# Fitting a nanobody to holo-[acyl-carrier-protein] synthase

The target, holo-[acyl-carrier-protein] synthase: MITGIGVDIVDLARFDRAITRTPKLVPRLFAESERDLPLHSLAARFAAKEAVIKALGRADVVRAIDIEVVSDEHGNPSLHLHGAVAELAAQRGIRHWHLTMTHDAGVACAFVVAETEDAR

The starting nanobody: QLQLVESGGGLVQAGGSLRLSCTASGFTFGMGWFRQGPGKEREFVASISWLSDNTYYADSVKGRFTISRDNAKNTLYLQMNSLKSEDTAVYYCAASDEIGLNLPESVKYWGKGTRVTVSS

Predicted structure:
């Protein structure tokens, strides 16, 4: 059963300017596995992190670094949650996360679906 | 290193309006407003997302307050309409390099505050 949906869009030029002015933001916002990616991939992952927050409906316990996007050998993305975010998701019975990302027209976009276990 | 300077506080009649401003000395961060009423803990009022235009409001101010940001001027605004006596507080500008700016402990930079007094 779907319990949450989130979408977010990140302006690539604005994102570039922010991390260029404050390079320490990259290790504060992105997991080690994410940090060496090109600009549009980092921006898409930031959009994914915001989309997760929207799908949860709660921003008050969330750190960006605790929402990790992991790609498999075929490039398919998945969400790995850590810390307080993982605890919140577990408390809500969220069993599955679905993620897609794209970039075009100067923006990056991420779309997220949260699902509970269907006991019926 | 980030400095936040608030202005626009004052005395206003119930039902009136005020506009608060906060000028940041530097780079764009997630920004928001908190307030501390007499004998109360500092509480979340409103925030605007770090890199997107997503806005978040405390339930007590939804529909009455509007947060906005002018990125060219590094200035955050809070338009407060239909003011009530319970809105009397010191209002603090806040900034964080994390997505979630809903808790006082997630705030990295605080302004000195501007007093708003609503008389009946």

The site on the target centered on a hydrophobic patch built from helices, including F15, A18, L25, L29, F46, I53 and A64. Beside it lay the acidic D8 and E50, the basic R14, R28, K49 and K54, and a loop running from R58 to R63. Residues are numbered sequentially along each chain, not by an antibody scheme.

At each step, a script mutated the working design, meaning the best nanobody so far. Every structure and every effect on binding described here was computed, not measured.

## The helical patch and its borders

Step 1 combined W50F and D97I. The binder's W50 rested against the target's A18 and L25, while D97 touched L25 and formed a salt bridge with R28. After these mutations, the predicted affinity was lower. The variant had no reliable pose, so the cause was uncertain, though isoleucine could not have kept the salt bridge.

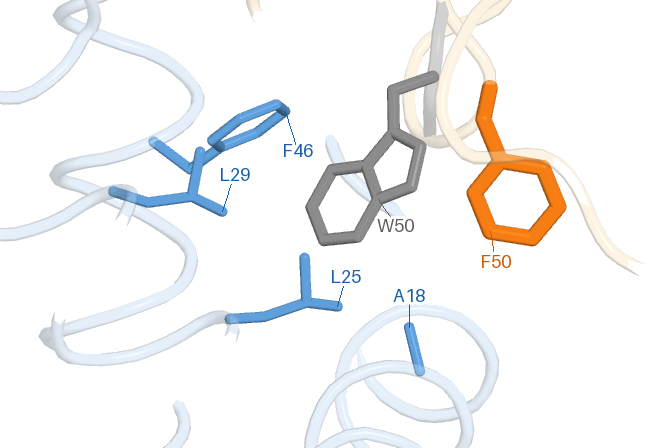
W50F, with the old side chain in gray, the new one in orange, and target residues A18, L25, L29 and F46 in blue. Each close-up shows one of several predicted models, with close polar atoms joined by dashes; only those that persist from model to model count as bonds in the text.

Step 2 made L103F, at a leucine that only grazed the target's D60. Modelled binding strength seemed about level with the working design, which was kept. The variant could not be placed with confidence, leaving no contacts to interpret.

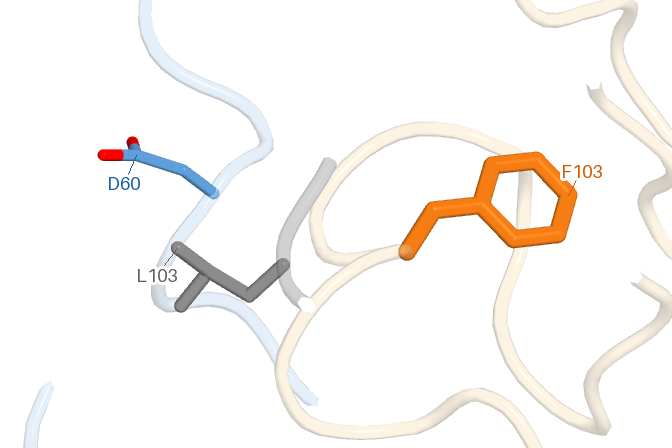
L103F beside the target's D60, with the variant laid onto the earlier design's pose.

Step 3 paired E98M with I99Y. The binder's E98 brushed the target's R28 and R63, and I99 sat in a pocket formed by F46, K49, E50, I53 and A64. With both installed, the nanobody was predicted to be an inferior binder. No dependable pose emerged. Tyrosine may have been too large for the pocket, but its effect could not be separated from that of E98M.

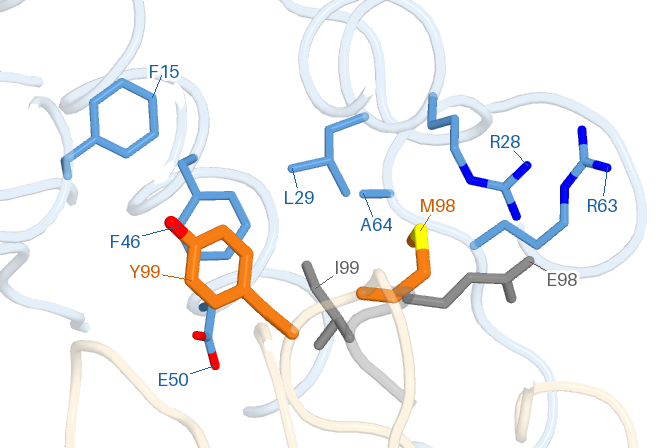
I99Y and E98M laid onto the earlier design's pose, near target residues including R28, F46, E50 and R63.

Step 4 introduced L51E and E98Q. The binder's L51 lay against the target's F15 and F46, while E98 made its light contact with R28 and R63. Following this change, the nanobody was expected to bind less tightly. Its placement was uncertain, but pressing a carboxylate against phenylalanine rings would plausibly cost more than it returned.

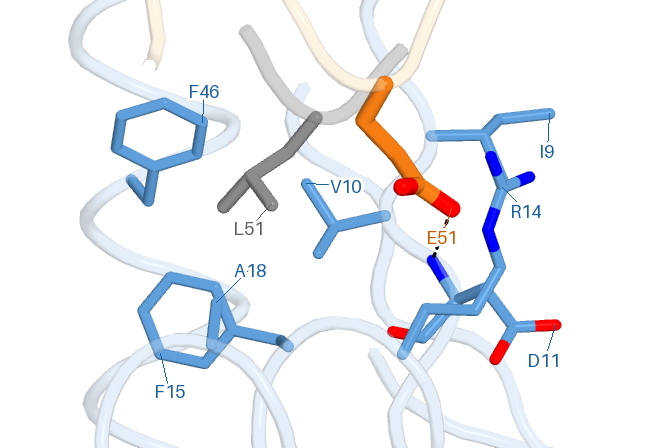
L51E among target residues including D11, R14, F15 and F46.

Step 5 tried W50M and I99L, changing the tryptophan on the target's A18 and L25 and the isoleucine in the pocket. Afterward, the computed affinity was about the same, and the pair was not kept. L99 filled the same pocket, M50 only skimmed the target's R14, and the binder's F29 settled onto the target's L29 and F46. That new packing may have made up for the lost tryptophan.

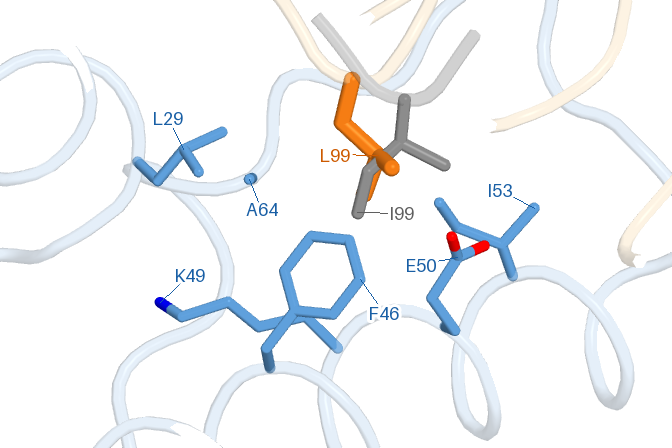
I99L amid the target's L29, F46, K49, E50, I53 and A64.

## Around E50 and the neighboring pocket

Step 6 combined W50Y with S52M. The binder's W50 covered the target's A18 and L25, and S52 donated a hydrogen bond to E50. Predicted binding strength seemed lower than for the working design. There was no trustworthy pose to explain this, and either mutation could have been responsible.

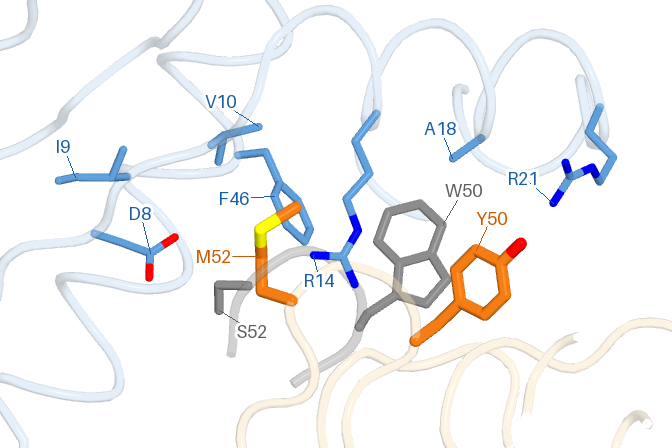
S52M and W50Y near target residues including D8, R14, A18 and F46.

Step 7 made F27H and S52D. The binder's F27 leaned on the target's R21, and S52 had its hydrogen bond to E50. With these installed, the nanobody was predicted to be a poorer binder. The pose was unresolved. An aspartate near the target's D8 and E50 might have been repelled, though F27H could also have contributed.

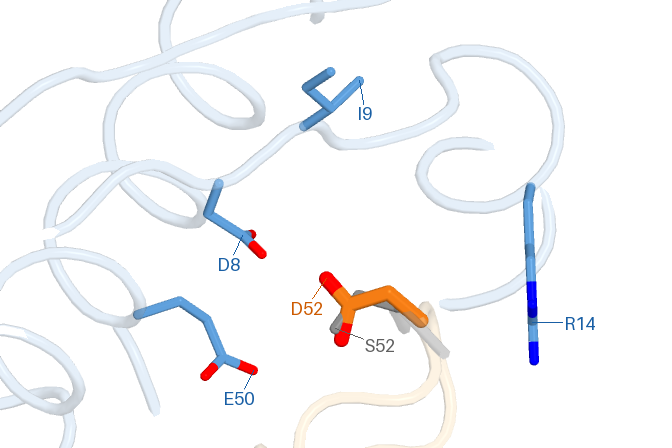
S52D with the target's D8, I9, R14 and E50.

Step 8 paired E98D with I99L. The binder's E98 barely reached the target's R28 and R63, while I99 occupied the pocket. Following these mutations, the nanobody was expected to bind more tightly, and it became the working design.

D98 packed against the target's R63 and hydrogen-bonded to the backbone of A64, and L99 touched F46, I53 and A64. The binder's F29 gained contact with the target's L25 as D97 lost it, and S52 found a hydrogen bond to the target's D8. Since I99L had brought no gain alongside W50M, the shorter acid's fit to the backbone was an appealing explanation, although it was not tested alone.

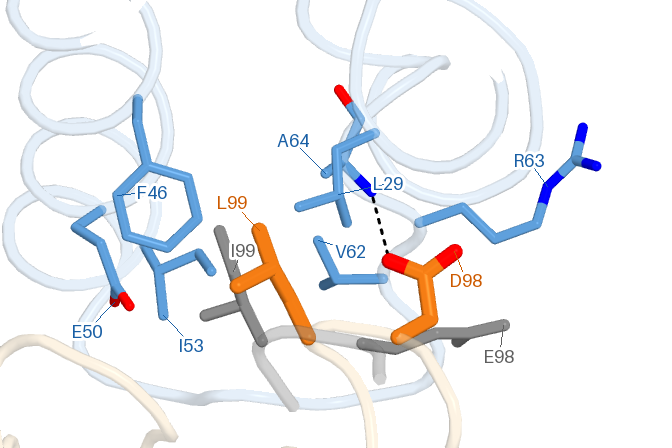
I99L and E98D with target residues including F46, I53, R63 and A64.

Step 9 introduced G30R and W50M. The binder's G30 had no consistent contact, and W50 now lay across the target's A18, L25 and F46. After the change, the predicted affinity was higher, and both mutations were carried forward.

R30 formed a salt bridge with the target's E50, while M50 merely brushed R14. The binder's L99 gained contact with the target's V62, and F29 left the target's L25. Giving E50 a positive partner probably helped, and removing the bulky tryptophan may have made room for it.

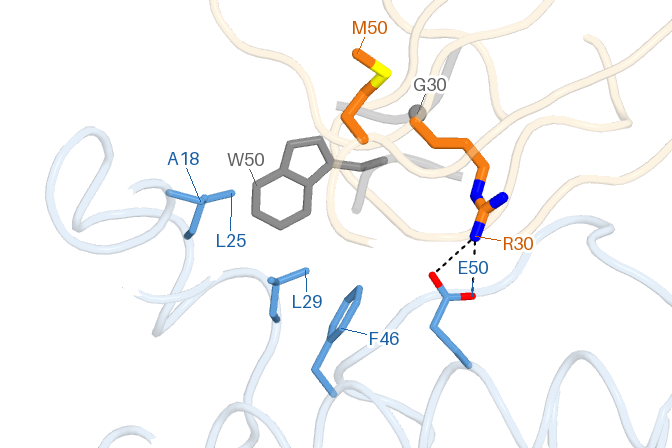
W50M and G30R with the target's A18, L25, L29, F46 and E50.

## Between the acidic residues and the R58–R63 loop

Step 10 made S96R, at a serine with no lasting contact with the target. Computed binding strength seemed level with the working design, so the serine stayed. R96 hydrogen-bonded to the backbone of the target's V62, but the binder's G100 lost its own backbone bond there, and L99 traded V62 for K49. The arginine apparently exchanged one hold on the loop for another.

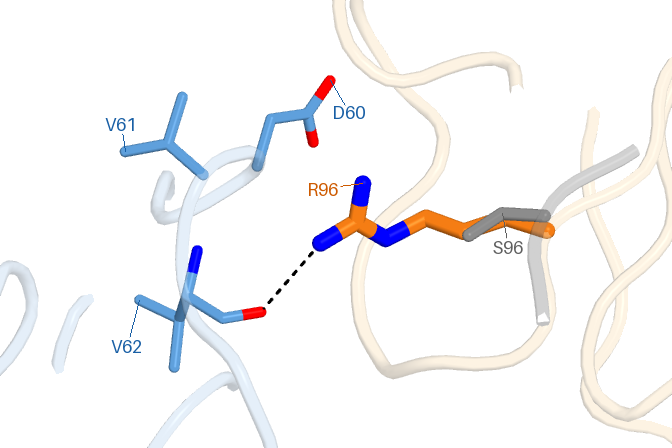
S96R beside the target's D60, V61 and V62.

Step 11 combined S49G and N102L. The binder's S49 hydrogen-bonded to the target's E50, while N102 lay against A59 and D60 and shared a backbone hydrogen bond with A59. With both installed, the nanobody was predicted to be a weaker binder. Neither new residue held a steady contact, and the bond between the binder's G100 and the target's V62 disappeared. Leucine may have unsettled the pairing of the loops, though this step alone could not assign blame.

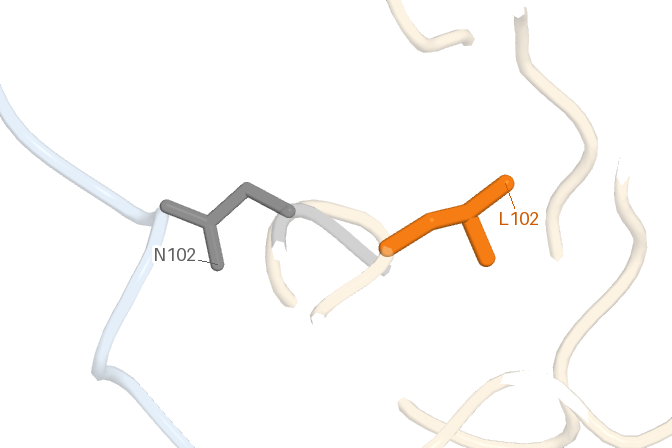
N102L, with the old binder laid onto the new pose and no target residue close enough to draw.

Step 12 tried S52V, replacing a serine that hydrogen-bonded to the target's E50. Following the mutation, the nanobody was expected to bind about as tightly as the working design, which stood. V52 packed against the target's D8 and E50, while the binder's L51 reached R14 and L99 reached K49. The added packing may have offset the missing hydroxyl.

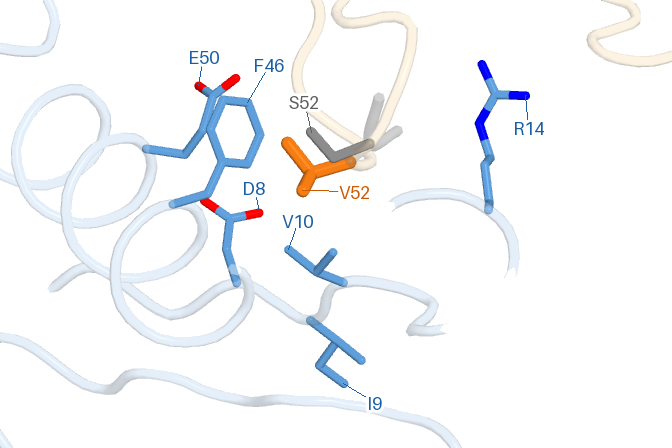
S52V with target residues including D8, R14, F46 and E50.

Step 13 paired R30E with G100Y. The binder's R30 held the salt bridge to the target's E50, and G100 bonded backbone to backbone with V62. After these mutations, the predicted affinity was far lower, and no convincing pose was found. Both were suspect: glutamate would face a like charge, and tyrosine would add bulk where the backbones met.

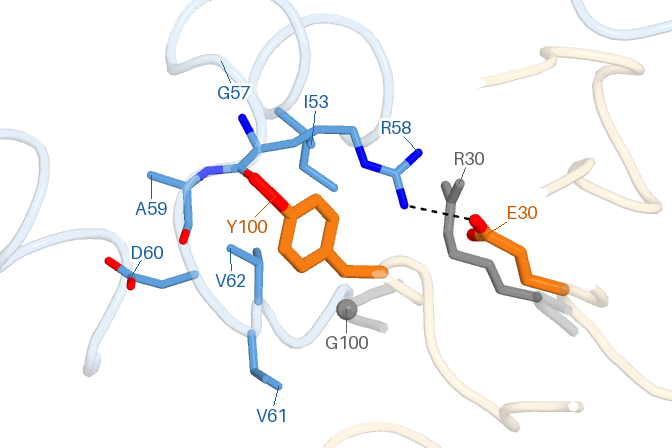
G100Y and R30E, with the target's I53 and residues G57 to V62.

Step 14 made D98E and L99I, restoring the starting residues. The binder's D98 engaged the target's R63 and the backbone of A64, while L99 touched F46, I53, V62 and A64. Modelled binding strength seemed lower than for the working design.

E98 rested on the target's V62 without the bond to A64, and I99 lost F46. New hydrogen bonds, from the I99 backbone to V62 and from the binder's Y56 to the target's E50, apparently did not compensate. As in step 8, side-chain length and branching seemed to matter even with charge unchanged.

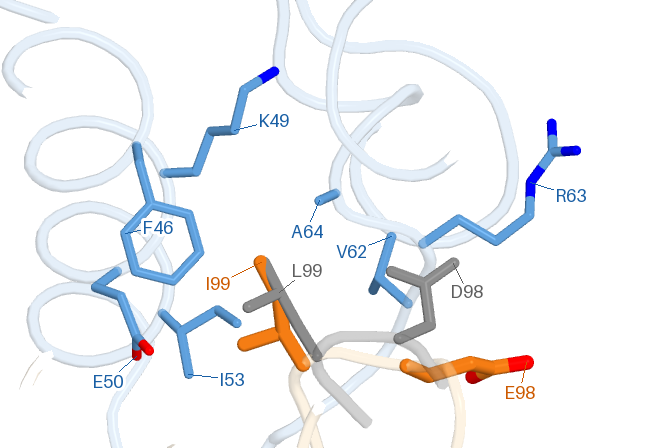
L99I and D98E with target residues including F46, V62, R63 and A64.

Step 15 introduced G100P and L103S. The binder's G100 had its backbone bond to the target's V62, and L103 lay on D60 and V61. With the pair installed, the nanobody was predicted to be an inferior binder.

P100 touched V62 without the hydrogen bond, and S103 scarcely reached D60. The binder's L99 shifted from V62 to K49, and its D53 gained a salt bridge with the target's R14. Proline has no backbone NH to donate, which offered a likely reason for the decline.

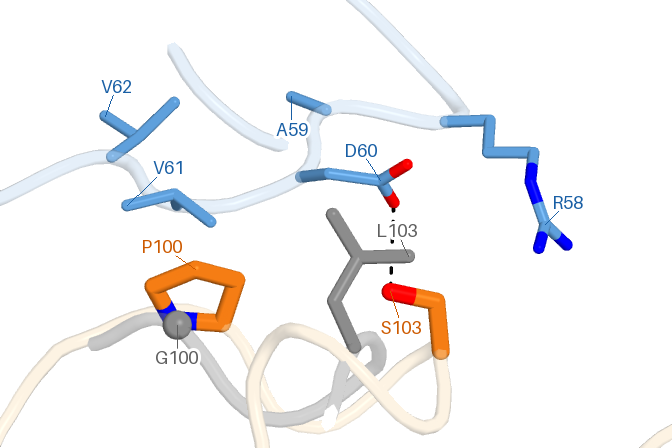
G100P and L103S along the target's loop from R58 to V62.

## Across the site, from F46 to D60

Step 16 made F29V, at a binder phenylalanine that rested on the target's L29 and F46. Following this mutation, the nanobody was expected to bind far more tightly, and it became the working design. V29 kept the same partners, and the binder's L99 added contact with the target's K49. Those contacts hardly explained so large a gain, but perhaps the smaller side chain let the surfaces meet with less crowding.

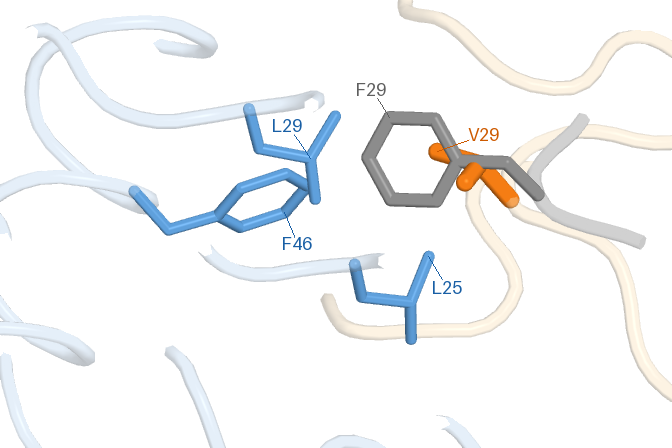
F29V against the target's L25, L29 and F46.

Step 17 tried G100P alone, at the glycine bonded to the backbone of the target's V62. Afterward, the computed affinity was lower. P100 spread across the target's D60, V61 and V62 but lost the hydrogen bond. With the mutation isolated, it appeared that extra packing was a poor substitute for glycine's backbone bond or its flexibility.

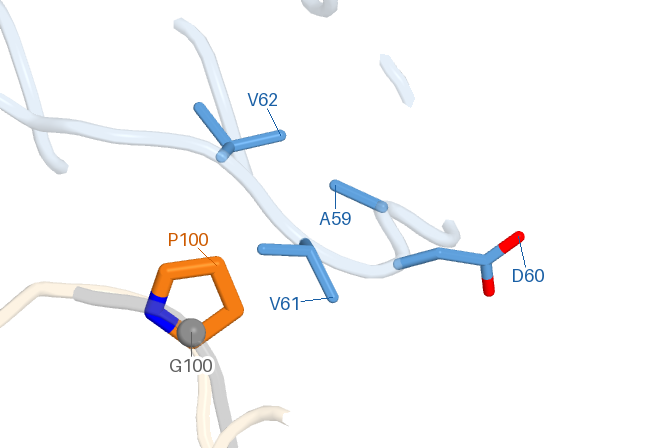
G100P beside the target's A59, D60, V61 and V62.

Step 18 combined R30G and L51I. The binder's R30 paired with the target's E50, and L51 lay against F15 and F46. Predicted binding strength seemed far lower than for the working design. G30 made no steady contact, I51 retained only F46, and the binder's N54 replaced S52 as the partner of the target's D8. Together with steps 9 and 13, this pointed toward the salt bridge, although losing F15 may also have mattered.

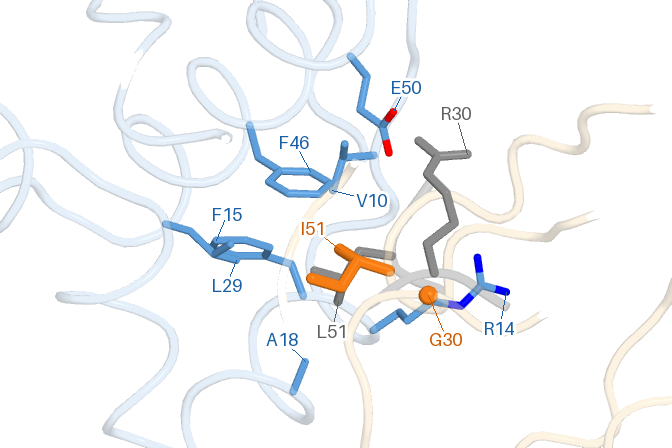
L51I and R30G with target residues including F15, L29, F46 and E50.

Step 19 paired S49G with L103S. The binder's S49 hydrogen-bonded to the target's E50, and L103 leaned on D60. With both installed, the nanobody was predicted to be a roughly equivalent binder, and neither was kept. G49 lost its contact, S103 only grazed the target's D60 and V61, and the binder's N54 gained a hydrogen bond to D8. This tolerance suggested that N102L and G100P had driven the losses in steps 11 and 15, though the working design had since changed.

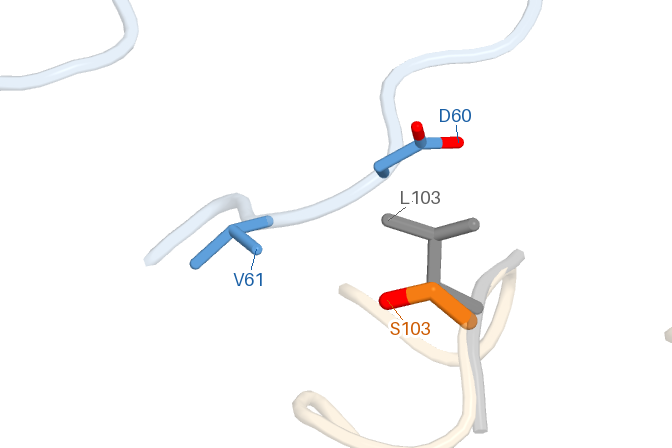
L103S next to the target's D60 and V61.

## What this target wants from a binder

The best design came from step 16. It carried F29V, G30R, W50M, E98D and I99L, had a confidently modelled interface, and was predicted to bind far better than the start.

Its sequence: QLQLVESGGGLVQAGGSLRLSCTASGFTVRMGWFRQGPGKEREFVASISMLSDNTYYADSVKGRFTISRDNAKNTLYLQMNSLKSEDTAVYYCAASDDLGLNLPESVKYWGKGTRVTVSS

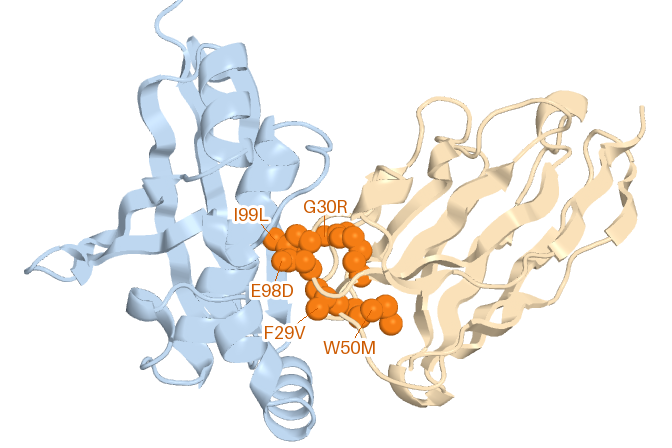
The whole final complex, with the target in pale blue, the binder in pale orange, and side chains that differ from the start as orange spheres.

On the hydrophobic patch, the predictions favored modestly sized aliphatic side chains: valine at binder position 29 against the target's L29 and F46, leucine at 51 against F15 and F46, and leucine at 99 in the pocket by I53 and A64. Position 50 did not need an aromatic ring. Of the retained mutations, only F29V was tested alone.

Among the polar contacts, they favored arginine at binder position 30 to pair with the target's E50, and aspartate at 98 to meet R63 and the backbone of A64. Along the target's loop, they favored keeping the binder's G100 against V62 and its N102 against A59 and D60. Binder positions 49, 96 and 103 were more forgiving, and 52 accepted valine.

The changes to avoid, as far as paired mutations could show, were acids at binder positions 30, 51 or 52, tyrosine at 99 or 100, and leucine at 102. Proline at 100 lowered predicted binding even by itself, despite touching more of the target's loop than the glycine it replaced.